Researcher: This site combines an exposed strand, with backbone groups free to hydrogen-bond, and a helical face mixing aromatic and charged side chains. How does a nanobody satisfy both? The target is a type II toxin-antitoxin system RelE/ParE family toxin from Bacteroidota.

Target sequence: MEKVVKKVIYSSKFFNDLQTIYLYGYEALGSTIADIFQEKILHLTYGLSYQSYLYPECRHLATKTQIYRNIILDDYLIIYRIKSTKIKVLRVLHGSRKIKTIKAVKKIKTK

Starting nanobody: QVQLVESGGGSVQAGGSLRLSCAASGNIDSILNMGWFRQGPGKEREGVASIFRSLGTTYYTDSVKGRFTISQDNAKNTIYLQMNSLKPEDTAMYFCAGSELERIPGGSYSLVHYWGRGTQVTVSS

Folding the sequences together gives this model.
């Protein structure tokens, strides 16, 4: 049985976001809780290889084919983009971030 | 190169139990996460349970919480899935998987999955 999975790629900006979230959680709640939250973010993105259409479209990045989607985890949005053979995990942002910041996500390697 | 070998699948009546095993071999030091996935007839593949190797943190899909337990034996490079109180809707091909992040040019990373061939679990009423 052949399985069709998409390759998942993470942007460098996503890892900068992840570091920022980790530091915030470490300062507020300690390293154990920060580690667990970081692992949960990664765990959720690992599943995108085969269930990338499971999550809703990112409302601020509407397209005709609904290729920009997000996983909602607590107050955070994990924003990703679907291509024919690849998934790109673009950012992980607090949902209170300004709409301008969220809309700028589509500029990450679109050209 | 990583190889994953599943065992323990089979047929059982509803309410029964099965234990799946997945032995990992090869260059496994960079595997961050291992887990079990399943695909039922006419359904998309879904994650069932996973374990992060370093902290031992586990994650379960809601439909199996309280019934399935994932565990690891690092000395044998093996993970297990104890499946209790089995229901007909648990019938599926179960796949072992491992994941790692590979650095690629430009400061990006690629997720690499390793998959076993799957083992069938059939639960009859």
């Amino acid at each position: 049985m052949e399985k069709v999975v998409k390759k998942v790629i993470y942007s460098s900006k996503f890892f900068n976001d992840l570091q920022t979230i980790y530091l915030y959680g470490y300062e507020a709640l300690g390293s154990t809780i920060a580690d667990i939250f970081q692992e949960k973010i990664l765990h959720l993105t690992y599943g995108l290889s085969y269930q990338s259409y499971l999550y809703p479209e990112c409302r601020h990045l509407a397209t005709k084919t609904q290729i920009y989607r997000n996983i909602i985890l607590d107050d955070y949005l994990i924003i990703y983009r679907i291509k024919s053979t690849k998934i790109k995990v673009l950012r992980v942002l607090h949902g209170s971030r300004k709409i301008k910041t969220i809309k700028a996500v589509k500029k990450i390697k679109t050209k | 190169q990583v190889q994953l070998v599943e065992s323990g699948g089979g047929s059982v009546q509803a309410g029964g139990s099965l234990r799946l095993s997945c032995a990992a071999s090869g260059n496994i030091d960079s595997i961050l996460n291992m887990g079990w996935f399943r695909q039922g007839p006419g359904k998309e593949r879904e994650g069932v349970a996973s374990i992060f190797r370093s902290l031992g943190t586990t994650y379960y899909t809601d439909s199996v919480k309280g019934r399935f337990t994932i565990s690891q034996d690092n000395a044998k490079n093996t993970i297990y899935l104890q499946m209790n109180s089995l229901k007909p809707e648990d019938t599926a091909m179960y796949f072992c998987a491992g994941s790692e992040l590979e650095r690629i040019p430009g400061g990006s990373y690629s997720l690499v999955h390793y998959w076993g061939r799957g083992t069938q679990v059939t639960v009859s009423s």

Modeller: The structures are computed, not measured, as is every verdict on whether binding rises, falls or holds. Numbering runs sequentially along each chain, with no antibody scheme. Initially, the nanobody's CDR3 pairs with the strand at target Val8 and Tyr10, CDR2 meets Glu39 and His43 on a helix, and the framework covers Tyr50. Each step is compared with the incumbent, the best design so far.

Researcher: What happens with serine in place of Leu111? This CDR3 leucine makes a backbone hydrogen bond with target Val8 and packs against Val8 and Tyr46.

Modeller: Predicted affinity is much lower, and the starting design stays. No reliable pose emerges. Serine can offer the same backbone bond, so the loss probably lies in the leucine's nonpolar bulk.

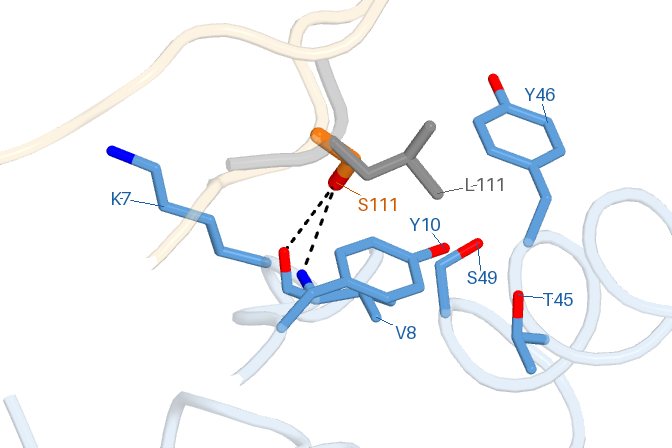
Serine in place of Leu111 near target Val8, Tyr10 and Tyr46, with the old side chain gray, the new one orange and target residues blue. The close-ups each come from a single predicted structure, whose polar contacts are dashed; a bond that most other predictions lack is treated as absent in the text.

Researcher: And glutamate in place of Asn33, which rests against target Tyr46 from CDR1?

Modeller: Predicted affinity is higher, making this the incumbent. Glu33 keeps that contact and both packs against and hydrogen-bonds to target His43, probably helped by its longer reach. Elsewhere, binder Ser54 gains a hydrogen bond to Glu39, while binder His113 loses its packing and backbone bond with Tyr46.

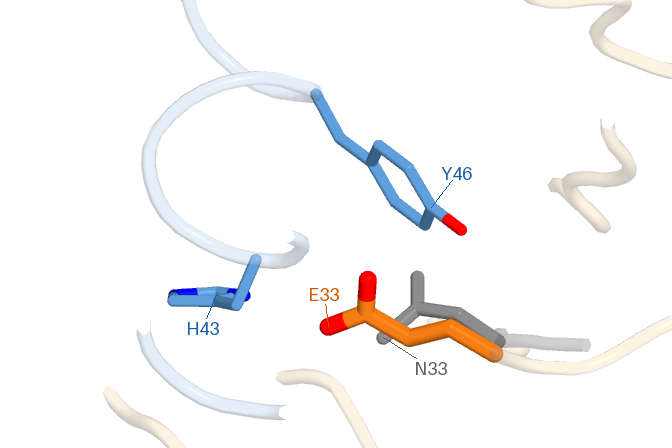
Glutamate in place of Asn33, with target His43 and Tyr46.

Researcher: Leu101 in CDR3 lies against target Tyr10 and Phe15. What about threonine in its place?

Modeller: That gives much lower predicted affinity, and the swap is dropped. The complex has no dependable pose, but a shorter, partly polar side chain plausibly covers those rings poorly.

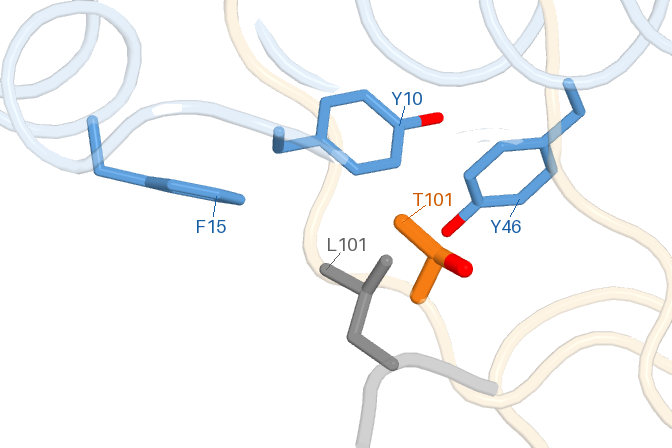
Threonine in place of Leu101, overlaid on the incumbent's pose, with target Tyr10, Phe15 and Tyr46.

Researcher: What of glycine in place of Ser108, a CDR3 residue that only grazes target Ile9, Tyr10, Ser11 and Ser12?

Modeller: Predicted affinity is essentially unchanged, so Ser108 stays. Glycine still brushes all but Ile9, and binder Ile104 also loses its packing there. The serine side chain appears to contribute little.

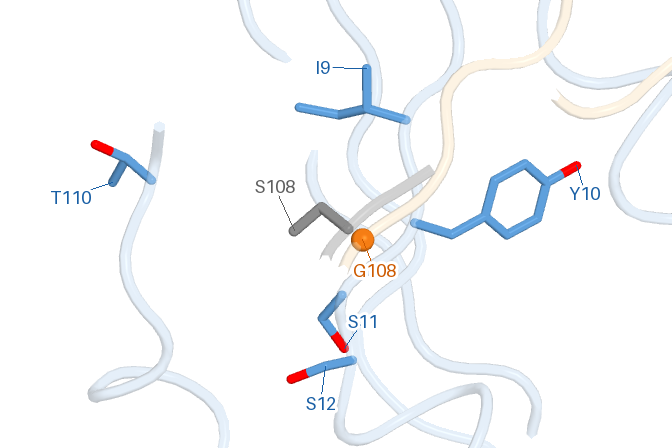
Glycine in place of Ser108, beside target Ile9, Tyr10, Ser11 and Ser12.

Researcher: Take proline in place of Ser108, together with glutamine in place of His113. The serine skims that same stretch, and the CDR3 histidine now only brushes target Tyr46, Ser49 and Tyr50.

Modeller: The pair is rejected, with much lower predicted affinity and no trustworthy pose. Proline might distort the backbone beside binder Tyr109, which pairs with the target strand, but either swap could be responsible.

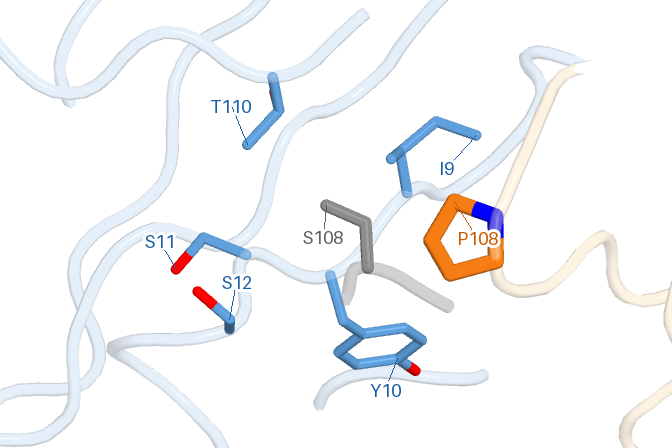
Proline in place of Ser108, overlaid on the incumbent's pose, near target Ile9, Tyr10, Ser11 and Ser12.

Researcher: How does leucine fare in place of Gly106, a CDR3 residue in faint contact with target Ser12?

Modeller: Predicted affinity is far lower, so glycine remains. No convincing pose forms, and so faint a contact doesn't explain the loss. The loop may need glycine's backbone freedom or lack room for a side chain.

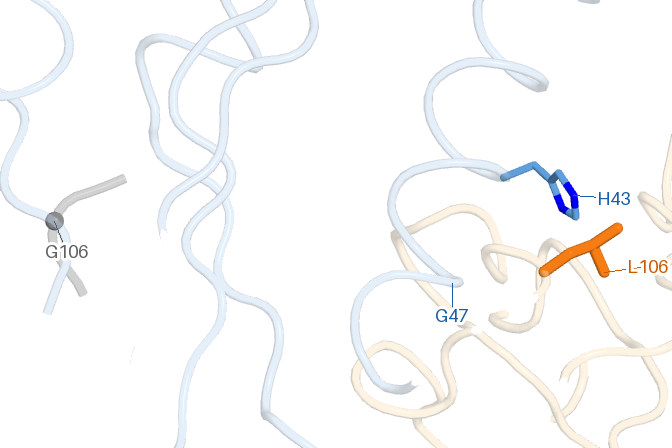
Leucine in place of Gly106, overlaid on the incumbent's pose, with target His43 and Gly47.

Researcher: Suppose proline goes in place of Leu111, the residue bonded to target Val8 and packed against Val8 and Tyr46.

Modeller: The incumbent stands, since predicted affinity is much lower. The binding pose is unresolved. Proline has no backbone NH to donate in strand pairing and, like serine, probably cannot fill the leucine's space.

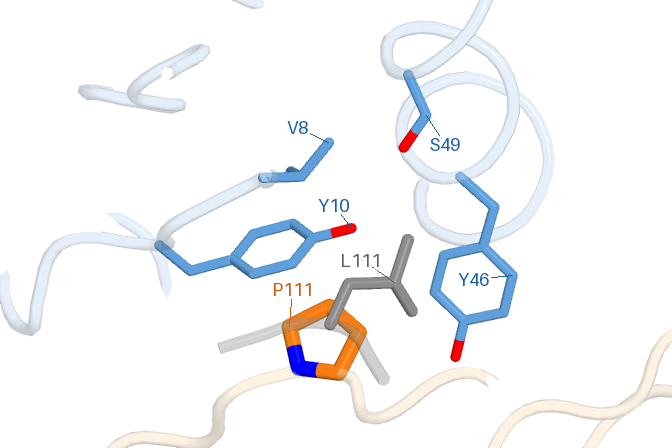
Proline in place of Leu111, overlaid on the incumbent's pose, near target Val8, Tyr10 and Tyr46.

Researcher: Consider threonine in place of Leu55 with lysine in place of Ser99. The CDR2 leucine packs on target Asp35 and Glu39, and the CDR3 serine on Tyr46.

Modeller: Together they give higher predicted affinity, and both carry forward. Thr55 hydrogen-bonds to Glu39 and packs against it, while Lys99 lies against Tyr46. Binder Phe52 now reaches Tyr46 too, though Ser54 and Thr57 lose their bonds to Glu39, and Glu33 its packing on His43. A hydroxyl may suit the acidic patch better than leucine, and lysine's long chain may cover the tyrosine better, but neither swap can be credited alone.

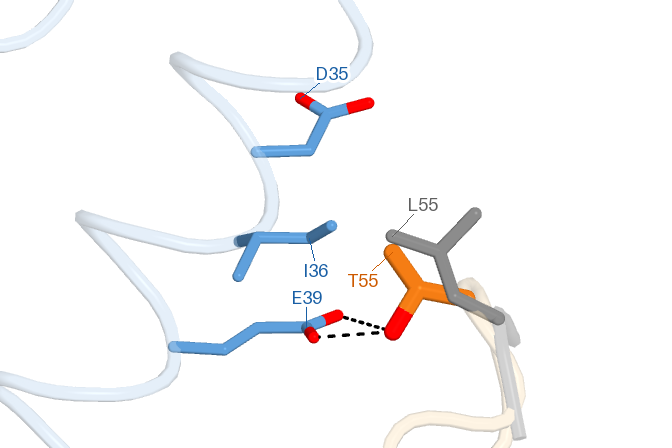
Threonine in place of Leu55, with target Asp35, Ile36 and Glu39.

Researcher: Does alanine in place of Leu32 matter? That CDR1 leucine hardly meets target Tyr46.

Modeller: Predicted affinity holds about level, and the incumbent keeps leucine. Alanine is just as peripheral, while binder Leu101 picks up packing on Tyr46. Bulk at position 32 seems dispensable.

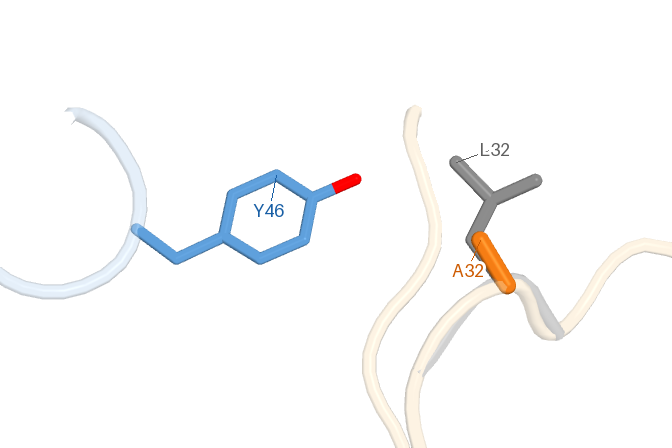
Alanine in place of Leu32, near target Tyr46.

Researcher: In CDR3, what about leucine in place of Ser110 plus phenylalanine in place of Leu111? The serine skims target Lys7, Val8 and Ile9; the leucine bonds to Val8 and packs on it and Tyr46.

Modeller: Predicted affinity comes out far lower, and neither is kept. There is no credible pose to inspect. The added bulk may crowd the strand pairing, though the effects of the two swaps can't be separated.

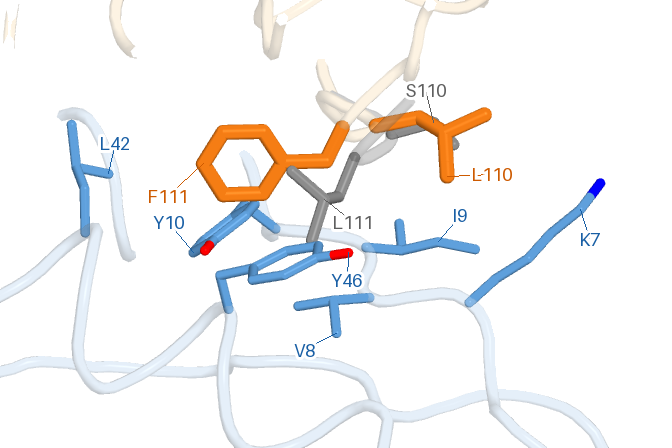
Leucine in place of Ser110 and phenylalanine in place of Leu111, near target Lys7, Val8, Ile9 and Tyr46.

Researcher: And glutamate in place of Ser108, with its light touch on target Ile9 through Ser12?

Modeller: Here predicted affinity is higher, and Glu108 joins the incumbent. It packs along Ile9, Tyr10 and Ser11 and forms a salt bridge with target Lys88. Its length and charge apparently exploit a surface that neither serine nor glycine engages well.

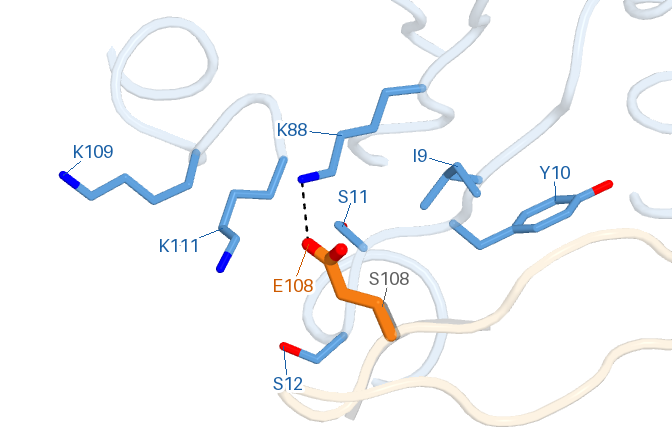
Glutamate in place of Ser108, with target Ile9, Tyr10, Ser11 and Lys88.

Researcher: Phe52 in CDR2 packs against target Glu39, His43 and Tyr46. What does leucine do in its place?

Modeller: It leaves predicted affinity lower, so phenylalanine stays. Leucine retains only the Glu39 contact, and a regained hydrogen bond from binder Ser54 to Glu39 doesn't compensate. The broad ring seems needed to reach His43 and Tyr46.

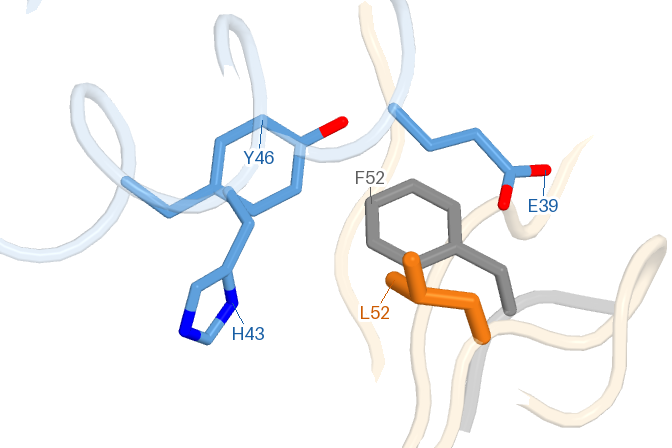
Leucine in place of Phe52, with target Glu39, His43 and Tyr46.

Researcher: How about proline in place of Leu101 and leucine in place of Ile104? These CDR3 residues pack on target Tyr10 and Phe15, and on Ile9, respectively.

Modeller: Much lower predicted affinity rules the pair out. Pro101 touches Phe15 and Tyr46 but leaves Tyr10, and Leu104 finds no stable contact. Binder Glu108 loses Ser11, Glu33 regains packing on His43, and framework Glu44 trades packing on target Met1 for a salt bridge with Lys3. Poorer coverage of the strand is a likely cause, consistent with threonine at 101, although both swaps may contribute.

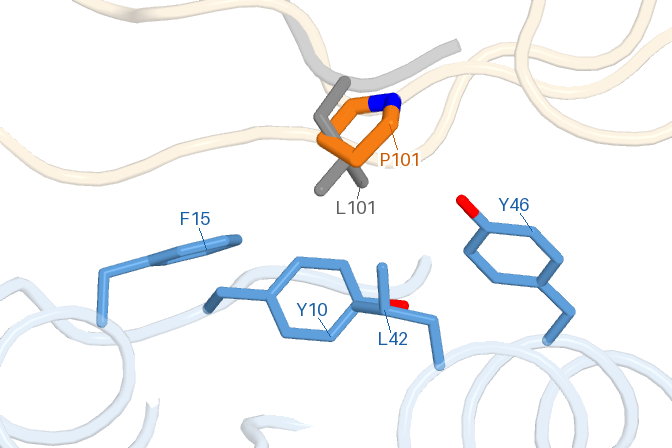
Proline in place of Leu101, with target Tyr10, Phe15, Leu42 and Tyr46.

Researcher: What about valine in place of Thr57, a CDR2 residue now just grazing target Ile36 and Glu39?

Modeller: There is no real change in predicted affinity, and threonine is retained. The similarly shaped valine packs against Ile36, so the hydroxyl appears expendable and the new contact worth little.

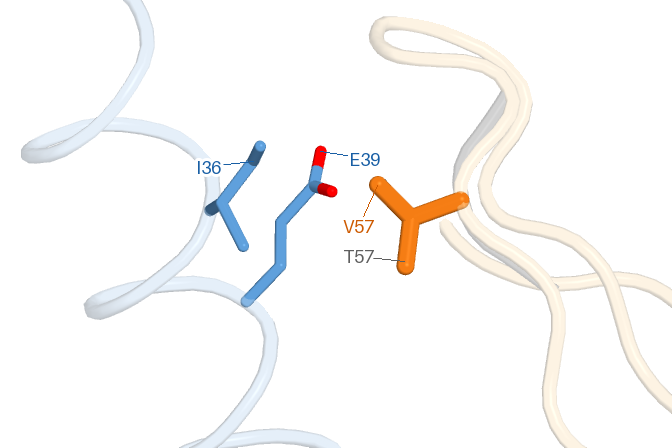
Valine in place of Thr57, with target Ile36 and Glu39.

Researcher: Glu102 in CDR3 has no lasting contact with the target. What follows from arginine in its place?

Modeller: Predicted affinity is about the same, leaving the incumbent as it is. Arginine makes no lasting contact either, which probably explains why reversing the charge matters so little. Binder Leu101 adds packing on target Leu42 and Tyr46 without evident benefit.

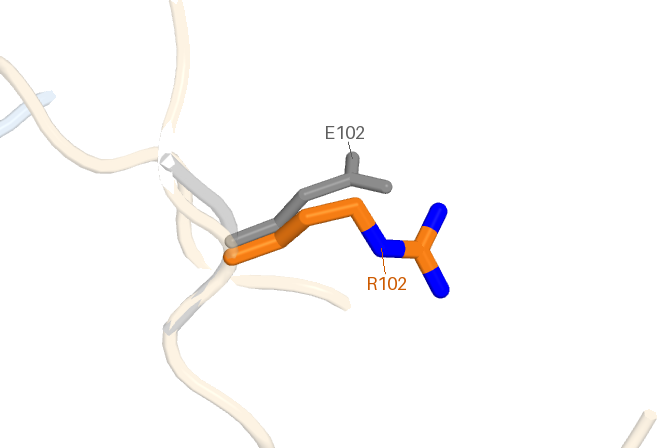
Arginine in place of Glu102, with no target residue close enough to draw.

Researcher: And arginine in place of Thr57, at the fringe of target Ile36 and Glu39?

Modeller: Predicted affinity is lower, and the swap is set aside. Arginine packs on Ile36 but forms no salt bridge with Glu39. Valine touches Ile36 too, so the contacts don't explain the difference; arginine's size or charge may fit poorly.

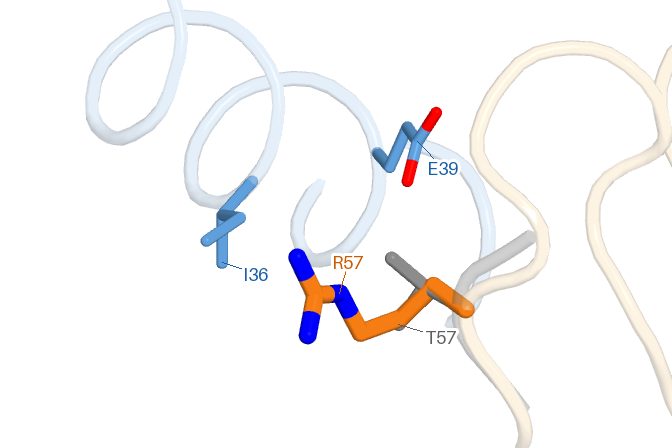
Arginine in place of Thr57, with target Ile36 and Glu39.

Researcher: Which design comes out best overall?

Modeller: The one carrying Glu33, Thr55, Lys99 and Glu108. Its predicted affinity is much higher than the starting design's, and its interface is modelled with confidence.

Final nanobody: QVQLVESGGGSVQAGGSLRLSCAASGNIDSILEMGWFRQGPGKEREGVASIFRSTGTTYYTDSVKGRFTISQDNAKNTIYLQMNSLKPEDTAMYFCAGKELERIPGGEYSLVHYWGRGTQVTVSS

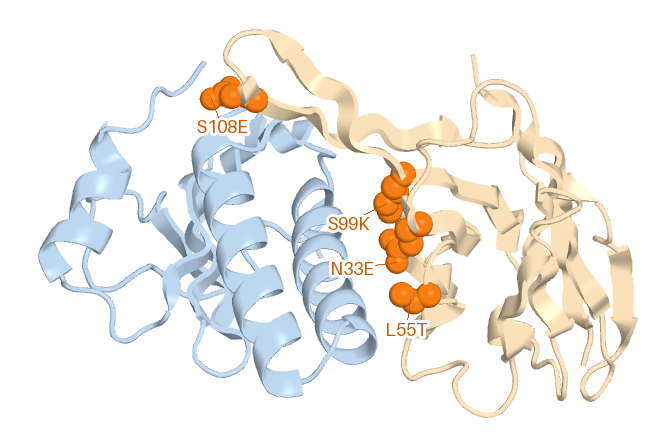
The whole final complex, with the target pale blue, the binder pale orange and side chains that differ from the start as orange spheres.

Researcher: What does this target want from a binder?

Modeller: Along the strand, the predictions favor backbone pairing from binder Tyr109 and Leu111 to target Tyr10 and Val8, backed by well-fitted hydrophobic side chains. Leucine at 111 spans Val8 and Tyr46, leucine at 101 covers Tyr10 and Phe15, and Ile104 rests on Ile9. A long acidic side chain at 108 reaches target Lys88.

On the helix, they favor an aromatic ring at binder position 52 across Glu39, His43 and Tyr46, and glutamate at 33 bonding to His43. Thr55 at Glu39 and Lys99 at Tyr46 are supported as a pair. Binder Tyr59 on His43 and Phe37 on Tyr50 add aromatic contacts, though their importance is untested.

Binder positions 32 and 102 look tolerant, and 57 accepts threonine or valine. The predictions argue against small polar residues at 101 or 111, leucine at 52 or 106, arginine at 57, and proline at 111. Prolines at 101 or 108 and extra bulk at 110 and 111 are also suspect, though seen only in paired swaps.